The starting design is a 121-residue nanobody set against a helical surface of a DNA-binding MarR family transcriptional regulator from Thermomonosporaceae. All structures and binding outcomes here are computed, not measured.

Target: MTAPDRAKLIAELGHQARVSTAWTVLLHHAIASRSGINVTDMQCINLLQLRGPMTPGQLAQAMFLTTGGAITALIDRLEKAGMVRRRRDDADRRRVIVEATKDAPVAELGARFRPVAEMYGELLETYSDEQLELILDYLARTNEASPGVIERVKHLG

Starting design: QVQLQESGGGLVQPGGSLRLSCAASGGRFNIYNMSWVRQAPGEGREWVSSIYLFFGLIFYADSVKGRFTIARDNVKNTLYLLMDSLKSDDTAVYYCAKERRRDKKYIFQHWGQGTQVTVSS

Co-folded model of the target and the binder:
Amino acid sequence: MTAPDRAKLIAELGHQARVSTAWTVLLHHAIASRSGINVTDMQCINLLQLRGPMTPGQLAQAMFLTTGGAITALIDRLEKAGMVRRRRDDADRRRVIVEATKDAPVAELGARFRPVAEMYGELLETYSDEQLELILDYLARTNEASPGVIERVKHLG
Amino acid sequence: QVQLQESGGGLVQPGGSLRLSCAASGGRFNIYNMSWVRQAPGEGREWVSSIYLFFGLIFYADSVKGRFTIARDNVKNTLYLLMDSLKSDDTAVYYCAKERRRDKKYIFQHWGQGTQVTVSS
């Protein structure tokens, strides 16, 4: 096979991105189902672990939820499951802070990612340091652009 | 050629503590995804603990949970197993191993000589 031209390479990257998204959705659904929660619930826990404790309003904004009722119901469900807790803000006791627990339900959710960690552990060892830096740059820039893309999608006529 | 060197074993009384170390030598060996495995006399190998860099996952066998702590020092390229509240059932040769999954089963790569832990009263 001759060296691929640029247009063909970019088209193949687009194809692989679509395939990867399909598998990621199915994987997250499988993990959430095994944990007795839905994907939105799992994403809430993920955001709290990535960004730390938040008010319900901050959490709704981070999840792109448009109504306050939706976030309240979600937090209530996760609190009942032992996956989040509410506490008062030490600096402003009128504010409620939501945080992920470190209890067994959250630990078990994390453990269900073991097959993913095993797969990536083997895969990433096949790349050089320079190749890993390129992959990291691509992912980081994609992550940085994503909130703006989501906003644009939400405002399509 | 990469070799793993376990150290830190010894003779301790029940309830005692030990810290095992696993150092990699030769080449650019990483300790990102590693396990501790042990083997008592006349027994098969028993998985003890695993640590994964991707997602930061840590796992323990039920028999050691709450008593053992796995840790990694990437600067020193060294894996540790902190063992507290040791019991006679913990007597074994302890090995560190790099996990590799192949054909839907675990294959441990790069075994060292091991380090003997003996817990006796």
């Amino acid at each position: 096979m001759t060296a691929p031209d640029r247009a063909k390479l970019i088209a193949e990257l687009g194809h692989q991105a679509r395939v990867s998204t399909a598998w990621t959705v199915l994987l997250h659904h499988a993990i959430a189902s095994r944990s007795g929660i839905n994907v939105t619930d799992m994403q809430c826990i993920n955001l709290l672990q990535l960004r730390g404790p938040m008010t319900p309003g901050q959490l709704a904004q981070a999840m792109f939820l448009t109504t306050g009722g939706a976030i309240t119901a979600l937090i209530d469900r996760l609190e009942k499951a032992g996956m989040v807790r509410r506490r008062r803000d030490d600096a402003d006791r009128r504010r409620v802070i939501v945080e992920a627990t470190k209890d067994a339900p959250v630990a078990e959710l994390g453990a269900r990612f073991r097959p993913v960690a095993e797969m990536y552990g083997e895969l990433l060892e096949t790349y050089s340091d320079e190749q890993l830096e390129l992959i990291l740059d691509y992912l980081a820039r994609t992550n940085e652009a994503s909130p703006g893309v989501i906003e644009r999608v939400k405002h399509l006529g | 050629q990469v070799q793993l060197q376990e150290s830190g074993g010894g003779l301790v009384q029940p309830g005692g503590s030990l810290r095992l170390s696993c150092a990699a030598s030769g080449g650019r060996f990483n300790i990102y995804n590693m396990s501790w495995v042990r083997q008592a006399p006349g027994e098969g190998r028993e998985w003890v603990s695993s640590i994964y860099l991707f997602f930061g996952l840590i796992f323990y066998a039920d028999s050691v949970k709450g008593r053992f702590t796995i840790a990694r020092d990437n600067v020193k390229n060294t894996l540790y197993l902190l063992m507290d509240s040791l019991k006679s059932d913990d007597t074994a040769v302890y090995y560190c191993a790099k996990e590799r999954r192949r054909d839907k089963k675990y294959i441990f790569q790069h075994w060292g000589q091991g380090t003997q832990v003996t817990v006796s009263s």

Numbering is sequential along each chain, not by antibody scheme. The binder's CDR2 lays Tyr52, Phe54, Phe55, Leu57 and Phe59 along the target between Ala111 and Leu124. Binder Tyr52 and Tyr106 hydrogen-bond to target Arg114 and Glu118, while binder Arg28, Lys98 and Glu99 form salt bridges with target Asp129, Glu125 and Arg114, respectively. Each round alters the parent sequence, meaning the best binder so far, and only improvements are carried forward.

Round 1 tries Phe55Tyr in CDR2, where phenylalanine rests on target Phe113 and Val116. Predicted affinity stands about level with that of the parent sequence. Tyrosine keeps both contacts, suggesting that the shared ring does the work.

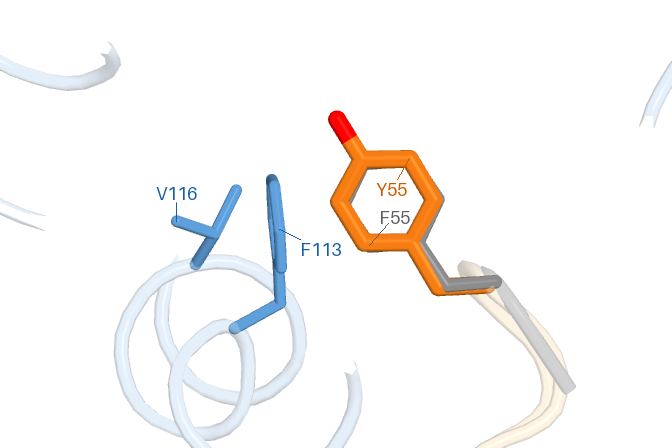
Phe55Tyr beside target Phe113 and Val116, with the old side chain gray, the new one orange and target residues blue. In every panel, a dashed line is a polar contact in that particular model; some don't hold up in repeat predictions, and the text doesn't count them.

Round 2 combines Phe59Tyr with Arg101Gln in CDR3. Phe59 lies against target Ala111 and Arg114, and Arg101 grazes target Glu118 and Glu122. Carrying both, the modelled complex appears less stable. No reliable pose emerges; either the added hydroxyl or the loss of positive charge near glutamates could be responsible.

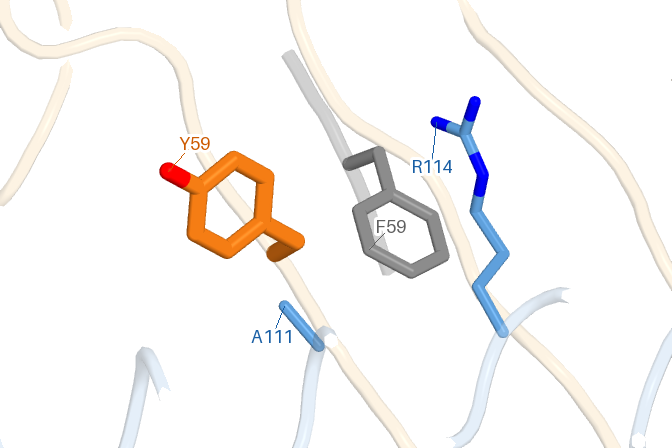
Phe59Tyr with target Ala111 and Arg114.

Round 3 makes Arg28Asn in CDR1, at the salt bridge with target Asp129. Relative to the parent sequence, the swap is predicted to disfavor complex formation. Its placement is uncertain, but short, neutral asparagine probably cannot replace the charge pair.

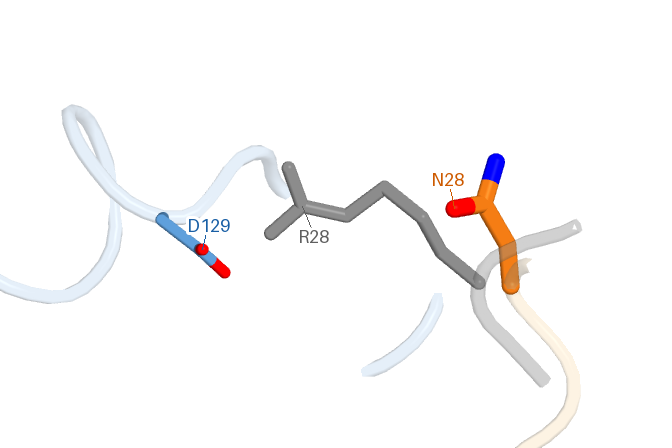
Arg28Asn with target Asp129.

Round 4 tests Ile31Leu, at a CDR1 position without lasting target contact. Computed affinity is about unchanged. Leucine is similarly unengaged, and a new contact between binder Asn30 and target Glu125 brings no evident benefit.

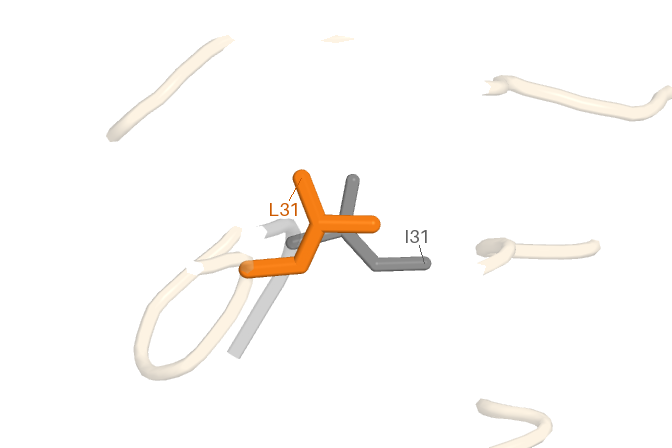
Ile31Leu, with no target residue close enough to draw.

Round 5 pairs Phe59Trp, over target Ala111 and Arg114, with Tyr106Thr in CDR3, where tyrosine hydrogen-bonds to target Arg114 and Glu118. The modelled complex appears about as stable as before. Tryptophan preserves the packing, threonine only brushes Arg114, and binder Arg101 gains a salt bridge to Glu118 that may offset the lost bonds.

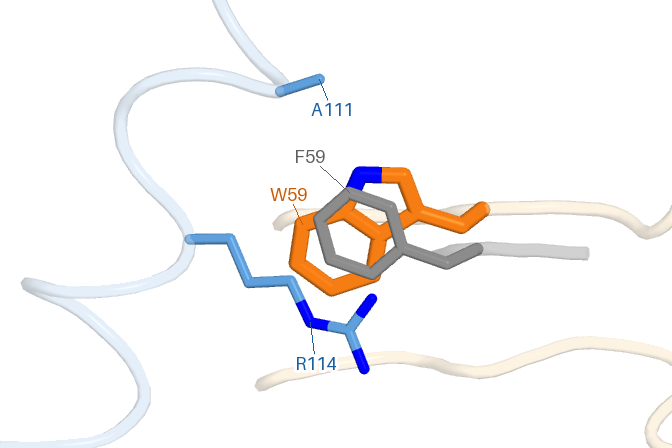
Phe59Trp with target Ala111 and Arg114.

Round 6 introduces Arg28Pro, again replacing the partner of target Asp129. The swap is predicted to disfavor complex formation. No dependable pose results, but proline and asparagine both remove the charge, pointing to the salt bridge as the shared loss.

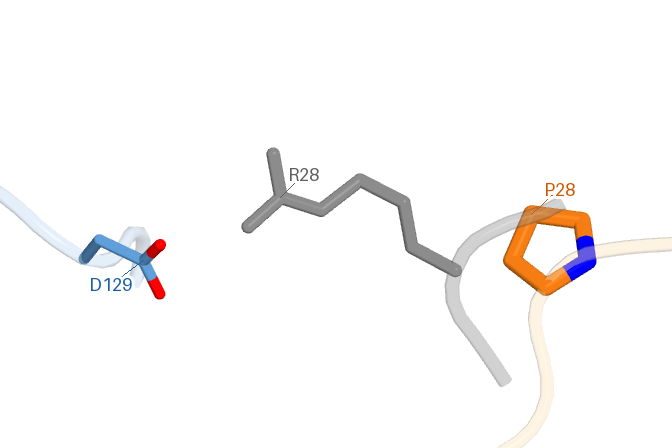
Arg28Pro with target Asp129.

Round 7 joins Phe59Tyr, against target Ala111 and Arg114, to Arg100Leu in CDR3, where arginine skims target Glu122. Predicted affinity falls below that of the parent sequence, and the new contacts are unresolved. Tyr59 is common to this round and round 2, but so is losing an arginine near acidic residues, leaving the cause open.

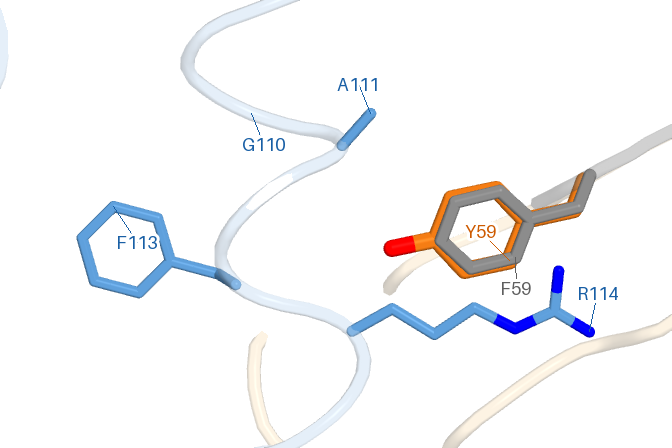
Phe59Tyr with target Gly110, Ala111, Phe113 and Arg114.

Round 8 makes Phe54Arg and Phe59Lys. Phe54 covers target Tyr120 and Leu124, and Phe59 covers target Ala111 and Arg114. Carrying both, the modelled complex appears far less stable and cannot be placed reliably. Charged groups probably suit these packing sites poorly, especially beside the positive Arg114, although the swaps cannot be separated.

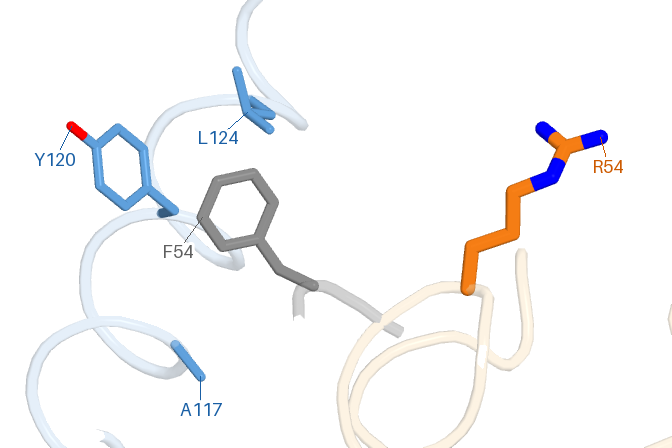
Phe54Arg laid onto the earlier design's pose, with target Ala117, Tyr120 and Leu124.

Round 9 tries Tyr32Val in CDR1, where tyrosine has no consistent target contact. Relative to the parent sequence, it is predicted to favor complex formation and is retained. Valine nestles against target Gly121 and Glu125, with a backbone hydrogen bond to the latter. Glycine leaves an opening on a helix surface, which a compact side chain may fit better than a large ring.

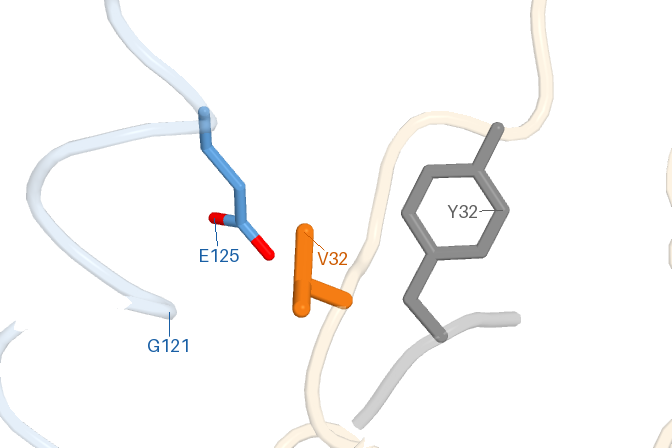
Tyr32Val with target Gly121 and Glu125.

Round 10 combines Asn30Ser and Ile31Leu, at CDR1 residues that now lightly touch target Glu125. Predicted affinity stands roughly level with that of the parent sequence. Serine keeps a glancing contact and leucine holds none, so both positions seem peripheral.

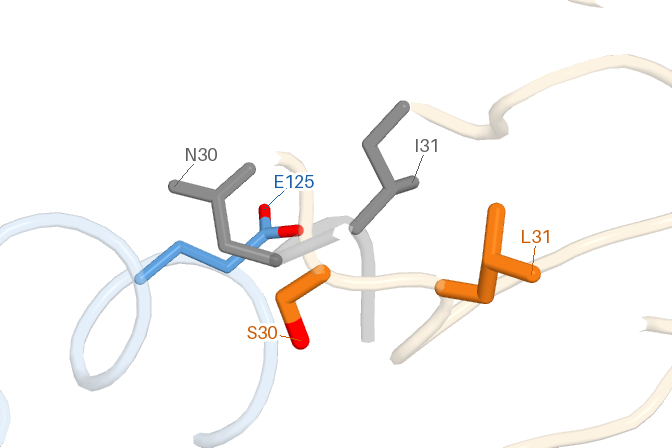
Asn30Ser and Ile31Leu with target Glu125.

Round 11 tests Val32Gln, against target Gly121 and Glu125, with Phe54Asn, against target Ala117, Tyr120 and Leu124. The modelled complex appears much less stable, and its geometry is uncertain. Both swaps put polar amides at packing sites. Losing Phe54 would also explain round 8, but neither round isolates it.

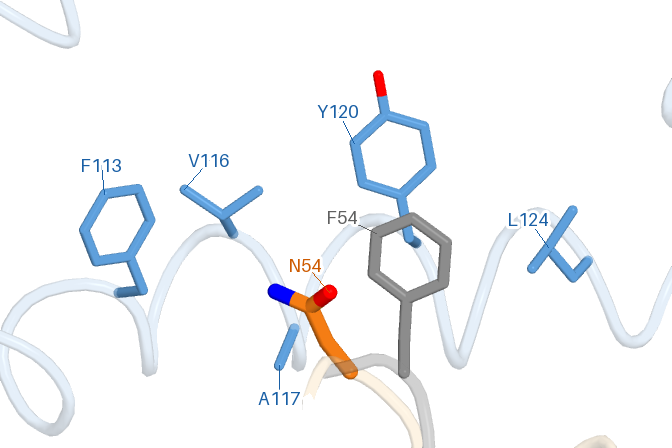
Phe54Asn laid onto the earlier design's pose, with target Phe113, Val116, Ala117, Tyr120 and Leu124.

Round 12 returns to Phe55Tyr, whose original ring still rests on target Phe113 and Val116. The swap is predicted to favor complex formation and joins the parent sequence. Tyrosine keeps those contacts, while binder Arg101 gains a backbone hydrogen bond to target Glu122. Local packing does not explain the gain; the contrast with round 1 suggests that it depends on Val32.

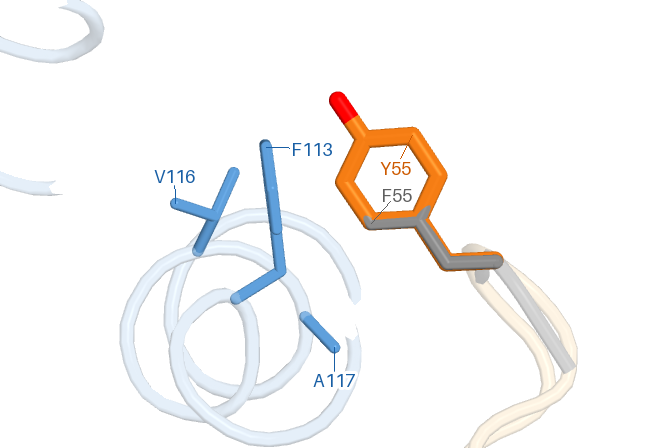
Phe55Tyr with target Phe113, Val116 and Ala117.

Round 13 makes Lys104Gly and Tyr106Leu in CDR3. Lys104 has no regular target partner, whereas Tyr106 lies on target Arg114 and Glu118 and hydrogen-bonds to the latter. Predicted affinity stands above that of the parent sequence, and both swaps are kept. Glycine remains unengaged and leucine only grazes the tyrosine's former partners. Binder Asn33 gains a hydrogen bond to the Glu118 backbone and packing against target Gly121, while binder Glu99 loses its bridge to Arg114. Either swap might let the loops settle differently, bringing CDR1 closer.

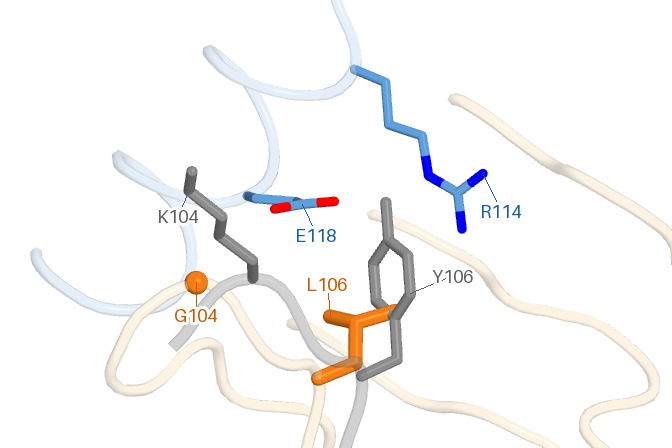
Tyr106Leu and Lys104Gly with target Arg114 and Glu118.

Round 14 pairs Arg101Tyr with Gln109Thr in CDR3. Arg101 now has a salt bridge to target Glu118 and a backbone hydrogen bond to target Glu122; Gln109 makes no lasting contact. Carrying both, the modelled complex appears far less stable. Tyrosine leans on Glu118 without either bond, threonine stays unengaged, and binder Asn33 loses its packing against target Gly121. Removing the arginine is the likelier cause, though it is not tested alone.

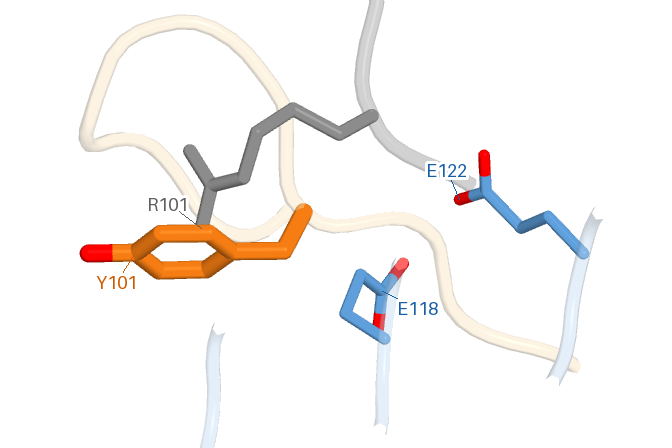
Arg101Tyr with target Glu118 and Glu122.

Round 15 tries Ile58Thr, at a CDR2 residue without sustained target contact. The swap is predicted to leave complex formation essentially unaffected. Binder Arg100 gains packing against target Glu122, but threonine itself stays out of the interface, which probably explains the tolerance.

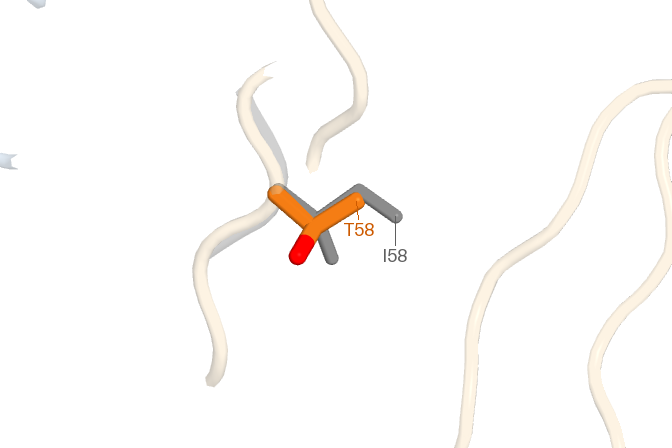
Ile58Thr, with no target residue near enough to draw.

Round 16 combines Asn33Val and Tyr55Arg. Asn33 bonds to the target's Glu118 backbone and touches its Gly121, while Tyr55 covers target Phe113, Val116 and Ala117. Predicted affinity lies far below that of the parent sequence, with no trustworthy pose. Valine's side chain cannot hydrogen-bond and arginine brings charge to a nonpolar patch, so either or both may contribute.

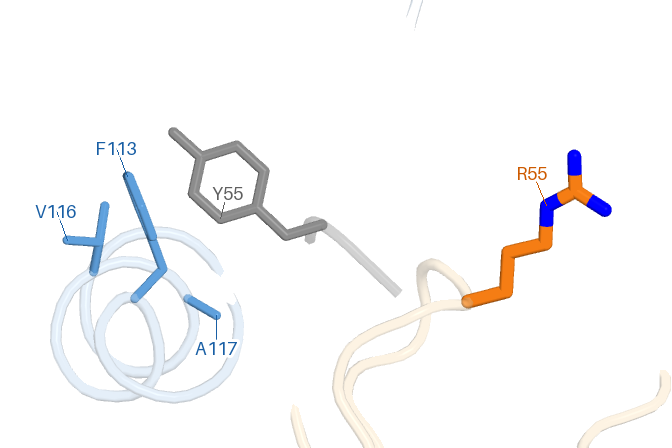
Tyr55Arg laid onto the earlier design's pose, with target Phe113, Val116 and Ala117.

Round 17 makes Leu57Phe, against target Phe113 and Ala117, and Arg100Lys, in marginal contact with target Glu122. The modelled complex appears less stable. Both new residues keep those contacts, but binder Phe54 loses Ala117 and binder Tyr55 loses Phe113. The larger ring may crowd its neighbors, although a role for lysine cannot be excluded.

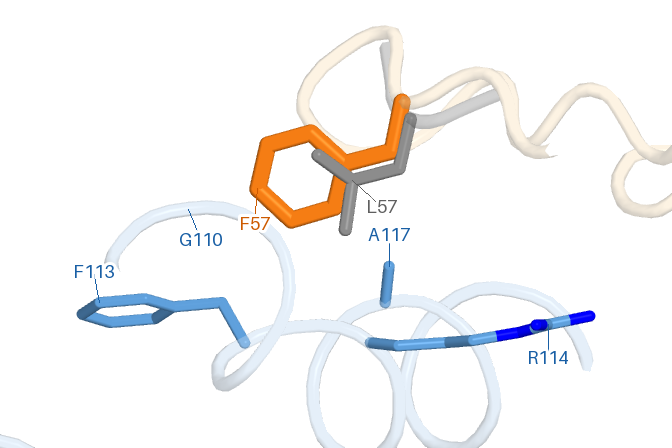
Leu57Phe with target Gly110, Phe113, Arg114 and Ala117.

The best design is the parent sequence established in round 13. It carries Tyr32Val, Phe55Tyr, Lys104Gly and Tyr106Leu, has a confidently modelled interface, and is predicted to bind far better than the starting design.

Final design: QVQLQESGGGLVQPGGSLRLSCAASGGRFNIVNMSWVRQAPGEGREWVSSIYLFYGLIFYADSVKGRFTIARDNVKNTLYLLMDSLKSDDTAVYYCAKERRRDGKLIFQHWGQGTQVTVSS

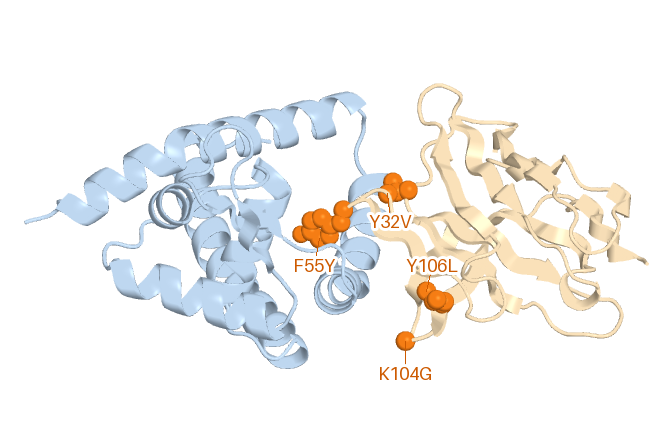
The whole final complex, with the target pale blue, the binder pale orange and side chains that differ from the start as orange spheres.

Against this target, the predictions favor a binder that covers the nonpolar helical face with aromatic and aliphatic side chains. Binder Phe54 sits on target Ala117, Tyr120 and Leu124, binder Tyr55 and Leu57 around target Phe113, and binder Phe59 on target Ala111 and Arg114. Binder Tyr52, never varied, adds packing and a hydrogen bond to Arg114. Beside target Gly121, compact residues appear best, with binder Val32 for packing and Asn33 for bonding to the helix backbone.

The predictions also favor positive partners for the target's acidic residues: Arg28 for Asp129, Arg101 for Glu118, and the unvaried Lys98 for Glu125. Binder positions 30, 31 and 58 tolerate the swaps tried, and the smaller Gly104 and Leu106 are favored as a pair. Removing Arg28 is disfavored on its own. On the evidence of paired swaps, the predictions also argue against charged or small polar replacements for the CDR2 rings, extra bulk at position 57, and loss of the charge at position 101.